Designing a minibinder against a Bacillaceae Asp23/Gls24 family envelope stress response protein

Target sequence: MKVIVKILEDGHLYMSEQIVLDLCEHVLEEMKPKLQLLPLLKDQVKTWIRKDFKNGIEISIHDNQLHILAKVSILNGECLPTLIQTFQSLVISELEEMTGFKVGSIDVKVEAVHFQS

Starting binder, 94 residues: MKKEKIGFLLNLFKGNENLFEEGNGRSYAKYLAELIERFLKRFGDELSEEEKEEIEEIIEKLRDIRENVPPEESLEEVEKEAEEFKKILEKILQ

Predicted starting complex, target first:
């Protein structure tokens, strides 16, 4: 599991990438069924492609700021800009409150539309 | 819902038992005290008075470490207080 490094005055802070992934997934779970992560079923055939199996979330750090990319599916009929802004605001709030890491960007790619059965 | 968010915070400490690299524990004491203060502000209304007192004592010890403990001894002291906070979170989740 990759670690995220925050630079402090006299040292380094190491945080598991899994913590950020778990927070993002928690926010998306609260927003279901309107917004959800893309399934990565195609990548299971190739096996062991670990970054693609992070449920469509990519995380990096630049200049002590978190940068997040999330690939999502939206429920048919929903207002896309509003949902994306809500997701971004919740993730930023939760991450900064829980970890103290600053969020530099959250990019959301809507790659699918799903329907409620 | 409260317990899921406390669980994420607990995973910060459990998944990163080497959360602090070798170095000066005073900066880590500052970071940890600030993190615990944010926790107390956010979840304090959901804690017992005993839990609050235990957490406030940890914050006070971390501030003391930052100001009074020699740099070469401070990391061990911070790690001890981090473990105490972790134990409190585990009790809350029970």
């Amino acid at each position: 599991m990759k670690v995220i490094v925050k630079i402090l005055e006299d040292g380094h802070l190491y945080m598991s990438e899994q913590i950020v992934l778990d927070l993002c997934e928690h926010v998306l779970e609260e927003m279901k069924p309107k917004l959800q992560l893309l399934p990565l079923l195609k990548d299971q055939v190739k096996t062991w492609i670990r970054k693609d199996f992070k449920n469509g979330i990519e995380i990096s750090i630049h200049d002590n700021q978190l940068h997040i990319l999330a690939k999502v599916s939206i429920l048919n009929g929903e207002c896309l800009p509003t949902l994306i802004q809500t997701f971004q605001s919740l993730v930023i709030s939760e991450l900064e409150e829980m970890t103290g890491f600053k969020v530099g960007s959250i990019d959301v790619k809507v790659e699918a539309v799903h329907f409620q059965s | 819902m409260k317990k899921e968010k406390i669980g994420f915070l607990l995973n910060l400490f459990k998944g990163n038992e080497n959360l602090f690299e070798e170095g000066n524990g005073r900066s880590y004491a500052k970071y940890l005290a600030e993190l615990i203060e944010r926790f107390l502000k956010r979840f304090g209304d959901e804690l017992s008075e005993e839990e609050k007192e235990e957490i406030e004592e940890i914050i006070e010890k971390l501030r003391d470490i930052r100001e009074n403990v020699p740099p070469e001894e401070s990391l061990e002291e911070v790690e001890k207080e981090a473990e105490e906070f972790k134990k409190i979170l585990e009790k809350i989740l029970q």

The site has a helical part and a strand edge. In the starting design, the binder's first helix lays Phe8 and Leu12 against target Met15, Ile19, Asp22, Leu23 and His26. A short binder strand and the loop after it run along target residues Asp10 to Tyr14. The binder's second helix reaches from target Leu8 and Asp10 across to Glu94, Glu97 and Thr99.

All structures and effects here are computed predictions, and none has been confirmed by experiment. Each step edits the running best, initially the starting design, and is compared with it.

Step 1. Leu12Arg is predicted to impair binding severely. Binder Leu12, in the first helix, rests on target Met15 and Ile19, and with arginine there the binder has no reliable placement. A charged group probably suits this greasy patch poorly. Leucine stays.

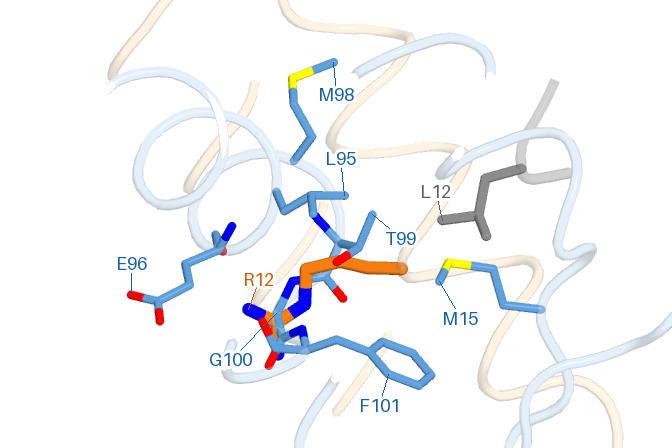
Leu12Arg overlaid on the earlier pose near target Met15, Met98 and Thr99, with the old side chain gray, the new one orange and target residues blue. In every panel, a dashed line is a polar contact in that particular model; only those that persist from model to model count as bonds in the text.

Step 2. With Phe8Tyr/Leu12Phe/Tyr28Phe/Leu35Ile, computed binding goes down sharply. Binder Phe8 and Leu12 normally cover the helical patch, Tyr28 meets target Leu8 and His12, and Leu35 grazes target Met98. The edits look conservative, yet no dependable complex emerges. Added bulk or a misplaced hydroxyl could be responsible, but no single edit can be blamed. All are dropped.

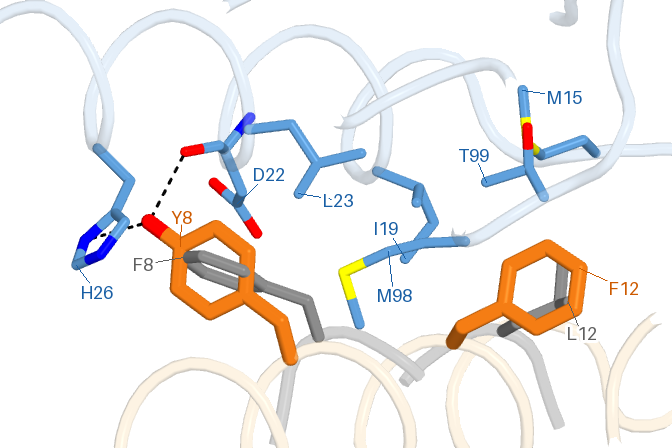
Phe8Tyr and Leu12Phe beside target Met15, Ile19, Asp22, Leu23 and His26.

Step 3. Asn16Pro is predicted to be neutral. The binder's loop asparagine touches target Met15 and hydrogen bonds to the backbone of target Ser16, while proline makes no lasting contact. Those interactions therefore seem dispensable. The running best is unchanged.

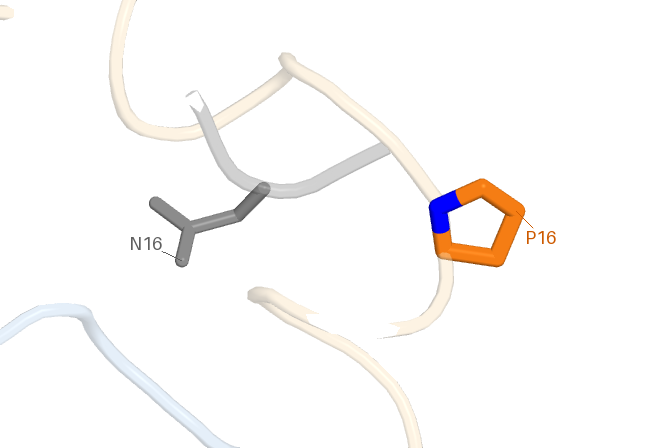
Asn16Pro with the old binder overlaid on the new pose and no target residue near enough to draw.

Step 4. Phe8Trp/Asn16Asp/Asn18Leu/Tyr31Trp leaves computed binding about level. Both tryptophans keep their predecessors' contacts, and Trp8 adds a hydrogen bond to target His26. Binder Asp16 gives up the asparagine's contacts, but Glu17 now bonds to target Ser16. Likewise, binder Leu18 replaces Leu19 against target Leu13. This looks like contacts being traded with little net gain, and the set is not kept.

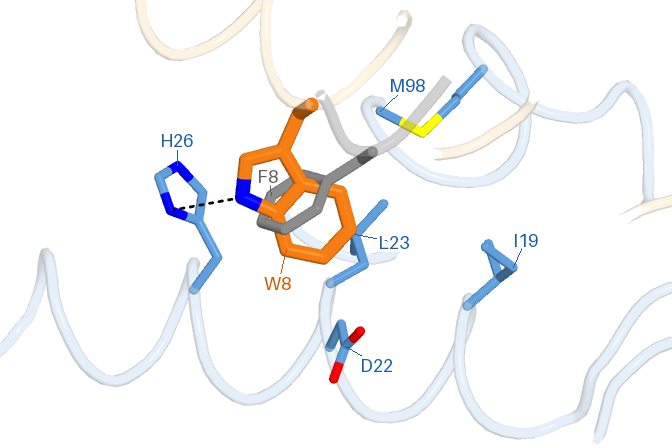
Phe8Trp among target Ile19, Asp22, Leu23, His26 and Met98.

Step 5. Asn24Met is predicted to diminish binding. Binder Asn24 lies against target Asp10 from the loop after the strand, and the variant's position on the target is uncertain. A compact polar residue may suit this turn and its acidic neighbor better than a long hydrophobic one. Asparagine is retained.

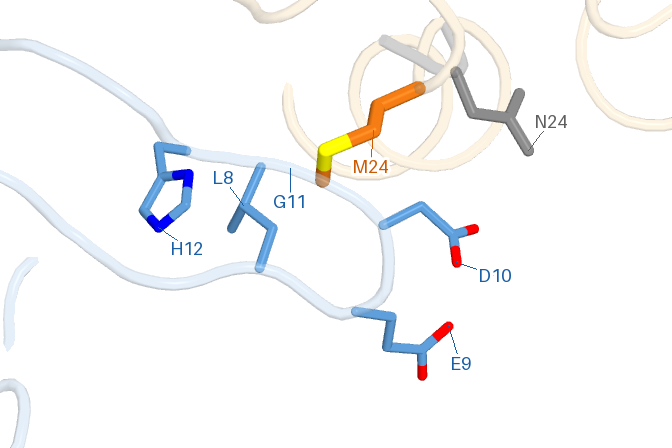
Asn24Met overlaid on the earlier pose beside target Leu8 through His12.

Step 6. Glu4Gln/Leu12Met/Asn18Phe/Lys30Glu is predicted to bind about as well as the running best. Binder Gln4 loses the hydrogen bond to target His26, while Met12 keeps target Ile19 and exchanges Met15 for Met98 and Thr99. Binder Phe18 takes over target Leu13 from Leu19, and position 30 stays out of contact. A flexible hydrophobic residue seems acceptable at binder position 12, but nothing is carried forward.

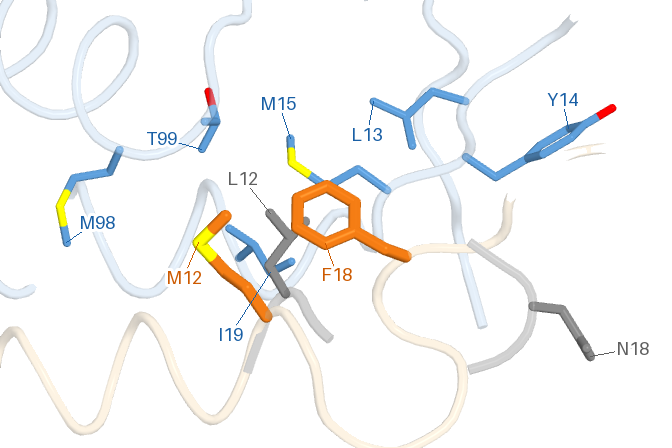
Leu12Met and Asn18Phe with target Leu13, Met15, Ile19, Met98 and Thr99.

Step 7. Asn16Ser/Phe20Lys/Lys30Leu/Leu35His is predicted to be strongly deleterious, and no clear binding mode remains. Binder Phe20 had covered target Leu13, and Leu35 lay at the fringe of target Met98. Making both more polar is a plausible cause, though the edits cannot be separated. The starting design remains the running best.

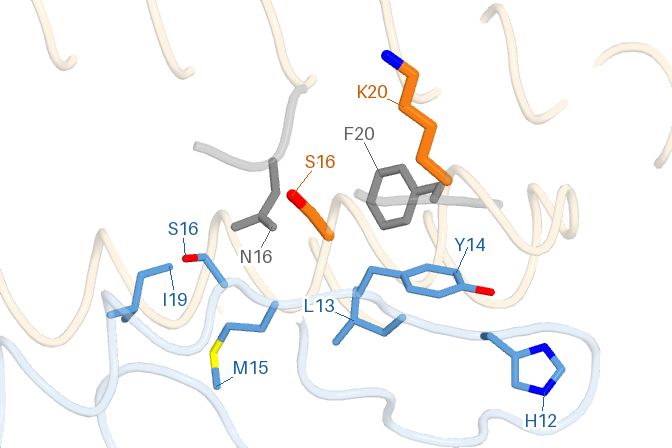
Asn16Ser and Phe20Lys overlaid on the earlier pose along target His12 through Ser16.

Step 8. Phe20His/Arg38Thr is predicted to improve binding and becomes the running best. Where binder Phe20 touched target Leu13, His20 lies against target Tyr14 and pairs with its backbone. Binder Asn18 gains backbone pairing with target Ser16, and binder Leu9 reaches target Met98. In the second helix, Thr38 rests against target Glu97, whose backbone the arginine had hydrogen bonded. Since binder Leu19 was the original backbone partner of target Tyr14, the strand appears to shift register, perhaps to a better fit. Neither edit can take the credit alone.

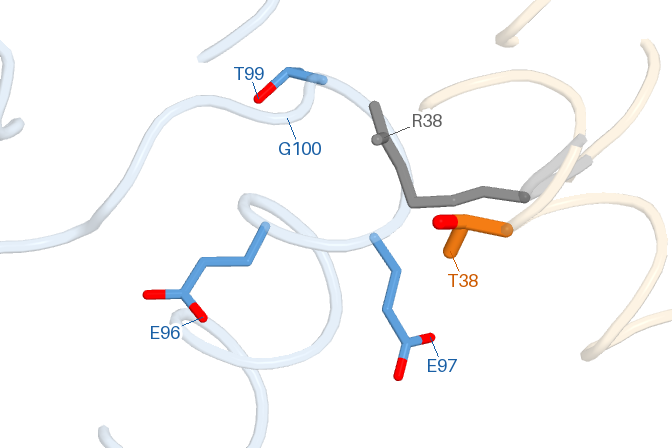
Arg38Thr next to target Glu96, Glu97, Thr99 and Gly100.

Step 9. Computed binding goes down steeply with Asn18Asp/His20Lys/Glu22Ala/Tyr28Trp. Binder Asn18, His20 and Glu22 pair with the backbones of target Ser16, Tyr14 and His12, respectively, while binder Tyr28 sits on target Leu13. The variant cannot be placed reliably and is discarded. Backbone pairing may need support from these side chains, or the tryptophan may crowd the interface.

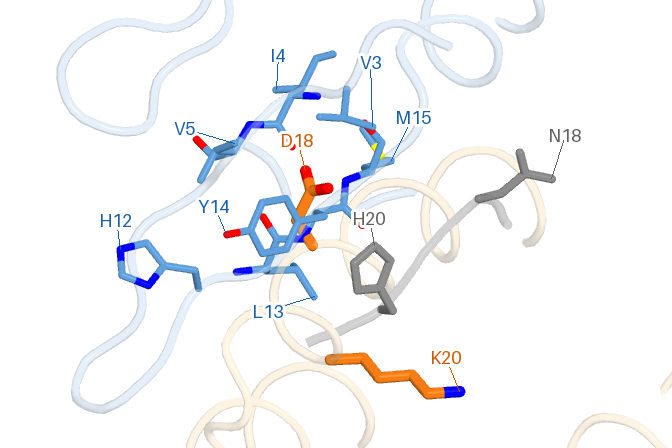
Asn18Asp and His20Lys overlaid on the earlier pose near target Val3 through Val5 and His12 through Met15.

Step 10. Glu4Arg/Lys5Arg/Tyr31Asp/Arg66Met is predicted to bind much worse, with no trustworthy pose. In the running best, binder Glu4 is near the like charge of target Glu30, and binder Lys5 and Arg66 form salt bridges with target Glu94 and Glu9. Binder Tyr31 covers target Leu13 and Thr99. Replacing that ring with a small acid is a likely cost, as is losing the Arg66 bridge, but neither is isolated. The set is dropped.

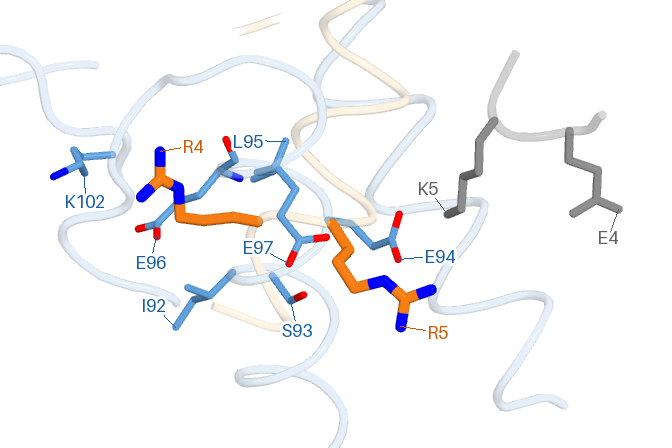
Lys5Arg and Glu4Arg overlaid on the earlier pose near target Ser93, Glu94, Glu96 and Glu97.

Step 11. Glu21Tyr is predicted to boost binding greatly and is carried forward. On the binder strand, glutamate touched only target Leu13. Tyrosine nestles against target Leu8, Gly11, His12 and Leu13 and hydrogen bonds to the backbones of Asp10 and Gly11. Binder Ser27 also settles against target Asp10. This single edit probably works by filling the bend in the target chain with a ring while offering a hydroxyl to its exposed backbone.

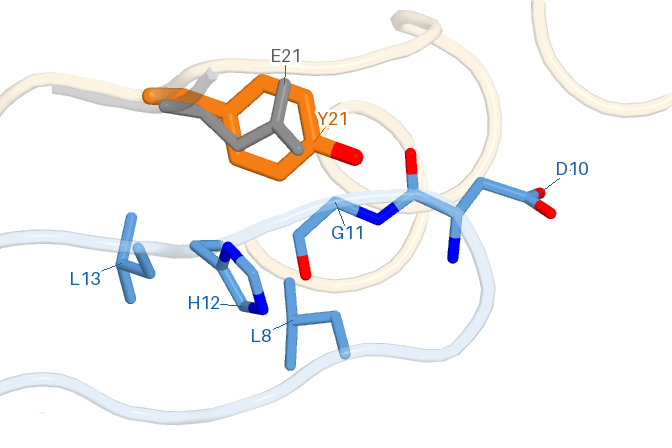
Glu21Tyr with target Leu8, Asp10, Gly11, His12 and Leu13.

Step 12. Phe8Ile/Tyr21Leu/Tyr31Phe/Gly44Ala is predicted to impair binding heavily. Binder Leu21 retains only target Leu13, and binder Ser27 no longer leans on target Asp10. Binder Ile8 gains target Asp22 but loses Ile19 and Met98. Binder Phe31 cannot hydrogen bond to target Thr99, and position 44 is out of contact. Given step 11, losing Tyr21 probably explains much of the drop. None of the edits is kept.

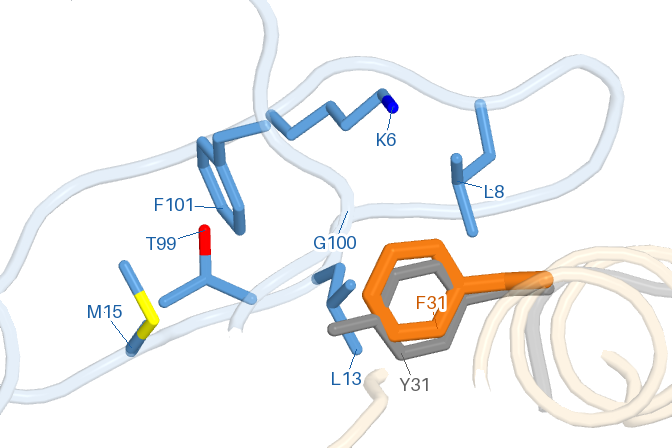
Tyr31Phe surrounded by target Lys6, Leu13, Thr99 and Gly100.

Step 13. With Met1Ser/Glu4Arg/Leu9Met/Tyr31Phe, computed binding goes up, giving a new running best. Binder Arg4 removes an acid from beside target Glu30, and both touches and hydrogen bonds to target His26. Binder Met9 keeps the contact with target Met98, now joined by binder Phe43, while Ser1 makes none. Binder Phe31 gives up target Thr99 and lies against Lys6, Leu13 and Gly100. Relief of charge repulsion is a reasonable but unproven explanation, and the hydroxyl at position 31 appears unnecessary.

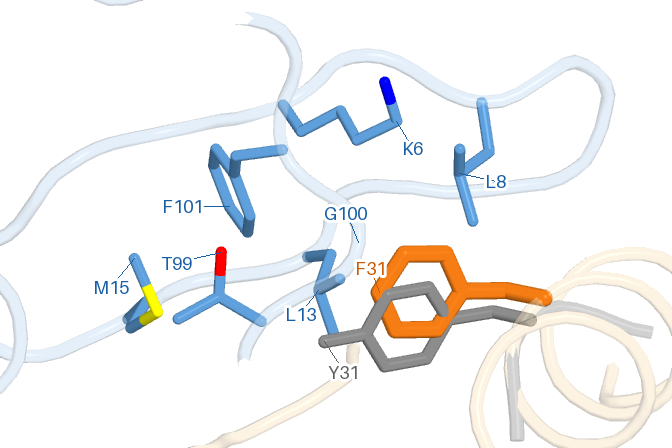
Tyr31Phe beside target Lys6, Leu8, Leu13, Thr99 and Gly100.

Step 14. Ser27Arg/Arg42Leu is predicted to be deleterious. Binder Ser27, in the second helix, hydrogen bonds to both the side chain and backbone of target Asp10. Arginine instead forms salt bridges with target Glu9 and Asp10, but binder Tyr21 loses its hydrogen bonds to that loop. Binder Leu42 still touches target Glu97, without the former salt bridge. Either edit could outweigh the new charge pairs, and both are dropped.

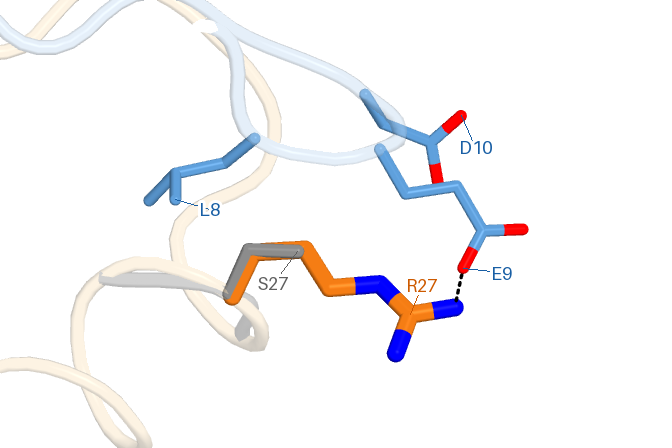
Ser27Arg facing target Leu8, Glu9 and Asp10.

Step 15. Leu19Glu/Tyr21Ile/Glu22His/Arg42His is predicted to diminish binding drastically, leaving the docking unresolved. It puts an acid where binder Leu19 covered target Leu13 and Met15, and removes the Tyr21 ring. It also alters the residue paired with target His12 and replaces the arginine bridging to target Glu97. Several losses probably add together. The running best stands.

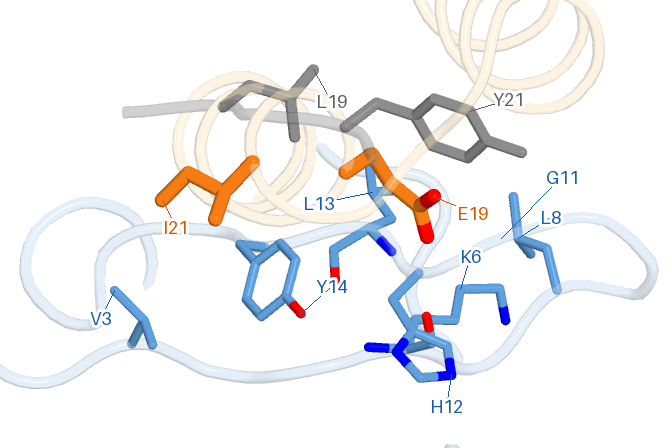
Tyr21Ile and Leu19Glu overlaid on the earlier pose near target Lys6, Leu8 and Gly11 through Tyr14.

Step 16. Ser27Lys is predicted to bind worse and is not kept. Lysine gains a salt bridge with target Glu9 but gives up serine's hydrogen bonds to target Asp10, and binder Tyr21 also loses its bond to that residue's backbone. As a lone edit, it suggests that a close fit to this loop matters more than matching its charge.

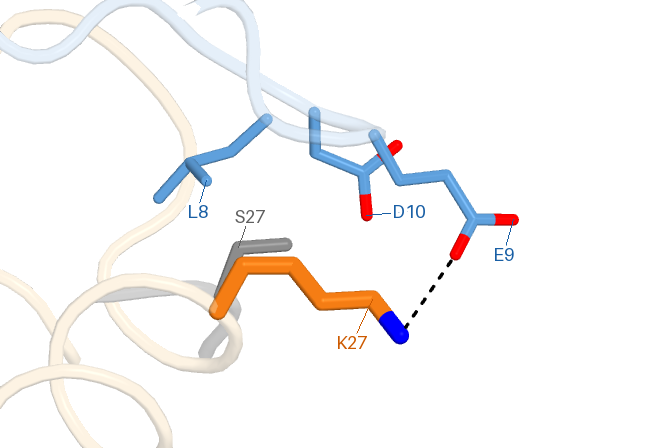
Ser27Lys alongside target Leu8, Glu9 and Asp10.

Step 17. For Arg4Glu/Tyr21Pro/Arg63Lys/Glu81Gln, computed binding goes down. Binder Glu4 loses target His26 and again approaches the negative charge of target Glu30. Binder Pro21 only brushes target His12 and Leu13, and proline generally suits strands poorly. Binder positions 63 and 81 have no consistent target contact, so the first two edits are the likelier causes. All four are discarded.

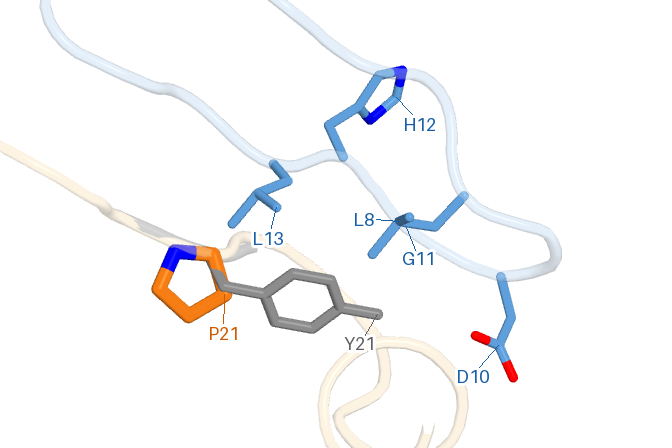
Tyr21Pro near target Leu8, Asp10, Gly11, His12 and Leu13.

Step 18. Glu17Asn/Glu22His/Ser27Gln/Thr38Ser is predicted to impair binding. Binder His22 preserves the strand contacts, Asn17 loses only marginal ones, and Ser38 no longer reaches target Glu97. Binder Gln27 hydrogen bonds to target Glu9 instead of Asp10, and binder Tyr21 loses its bonds to the loop. This echoes arginine and lysine at position 27 and points to side-chain length, although the other edits may contribute. The set is not adopted.

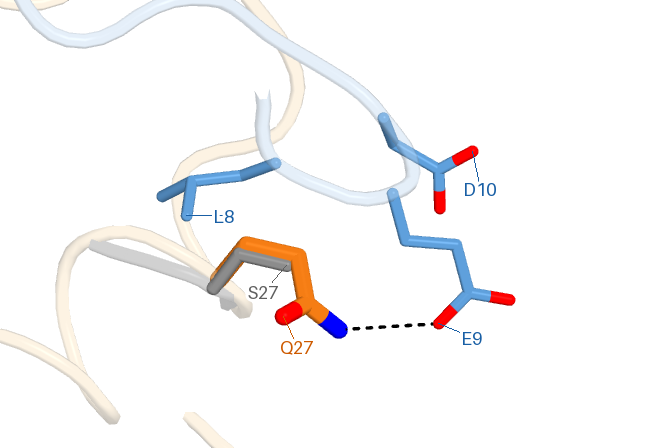
Ser27Gln next to target Leu8, Glu9 and Asp10.

The overall best is the design from step 13, which is predicted to bind far better than the start. It carries Met1Ser/Glu4Arg/Leu9Met/Phe20His/Glu21Tyr/Tyr31Phe/Arg38Thr, accumulated in steps 8, 11 and 13.

Final sequence: SKKRKIGFMLNLFKGNENLHYEGNGRSYAKFLAELIETFLKRFGDELSEEEKEEIEEIIEKLRDIRENVPPEESLEEVEKEAEEFKKILEKILQ

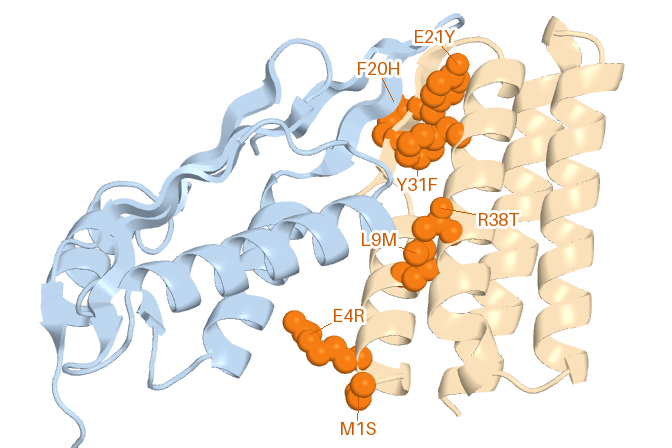
The whole final complex, with the target pale blue, the binder pale orange and side chains that differ from the start as orange spheres.

Against this target, the predictions favor a binder that pairs along the strand edge, with binder positions 18, 20, 22 and 24 bonded to the backbones of target Ser16, Tyr14, His12 and Asp10. The clearest side-chain preference is tyrosine at binder position 21, combining a ring against target Leu8 and Leu13 with hydrogen bonds to the loop between them. Compact polar residues are favored nearby, namely binder Ser27 and Asn24.

Around that strand, the favored design uses hydrophobic side chains at binder positions 8, 9, 12, 19 and 43 to cover target Met15, Ile19, Leu23 and Met98, and aromatic rings at 28 and 31 over target Leu13. Basic residues line the rim, with binder Arg4 on target His26, and binder Lys5 and Arg42 opposite target Glu94 and Glu97. These preferences are less certain, as are His20 and Thr38, because they rest mostly on grouped edits and modelled contacts.

The predictions argue against arginine at binder position 12 and, more tentatively, against acids at 4, 19 and 31. They also disfavor replacing Tyr21 with an aliphatic residue or lengthening the side chain at 27, even when that adds a salt bridge.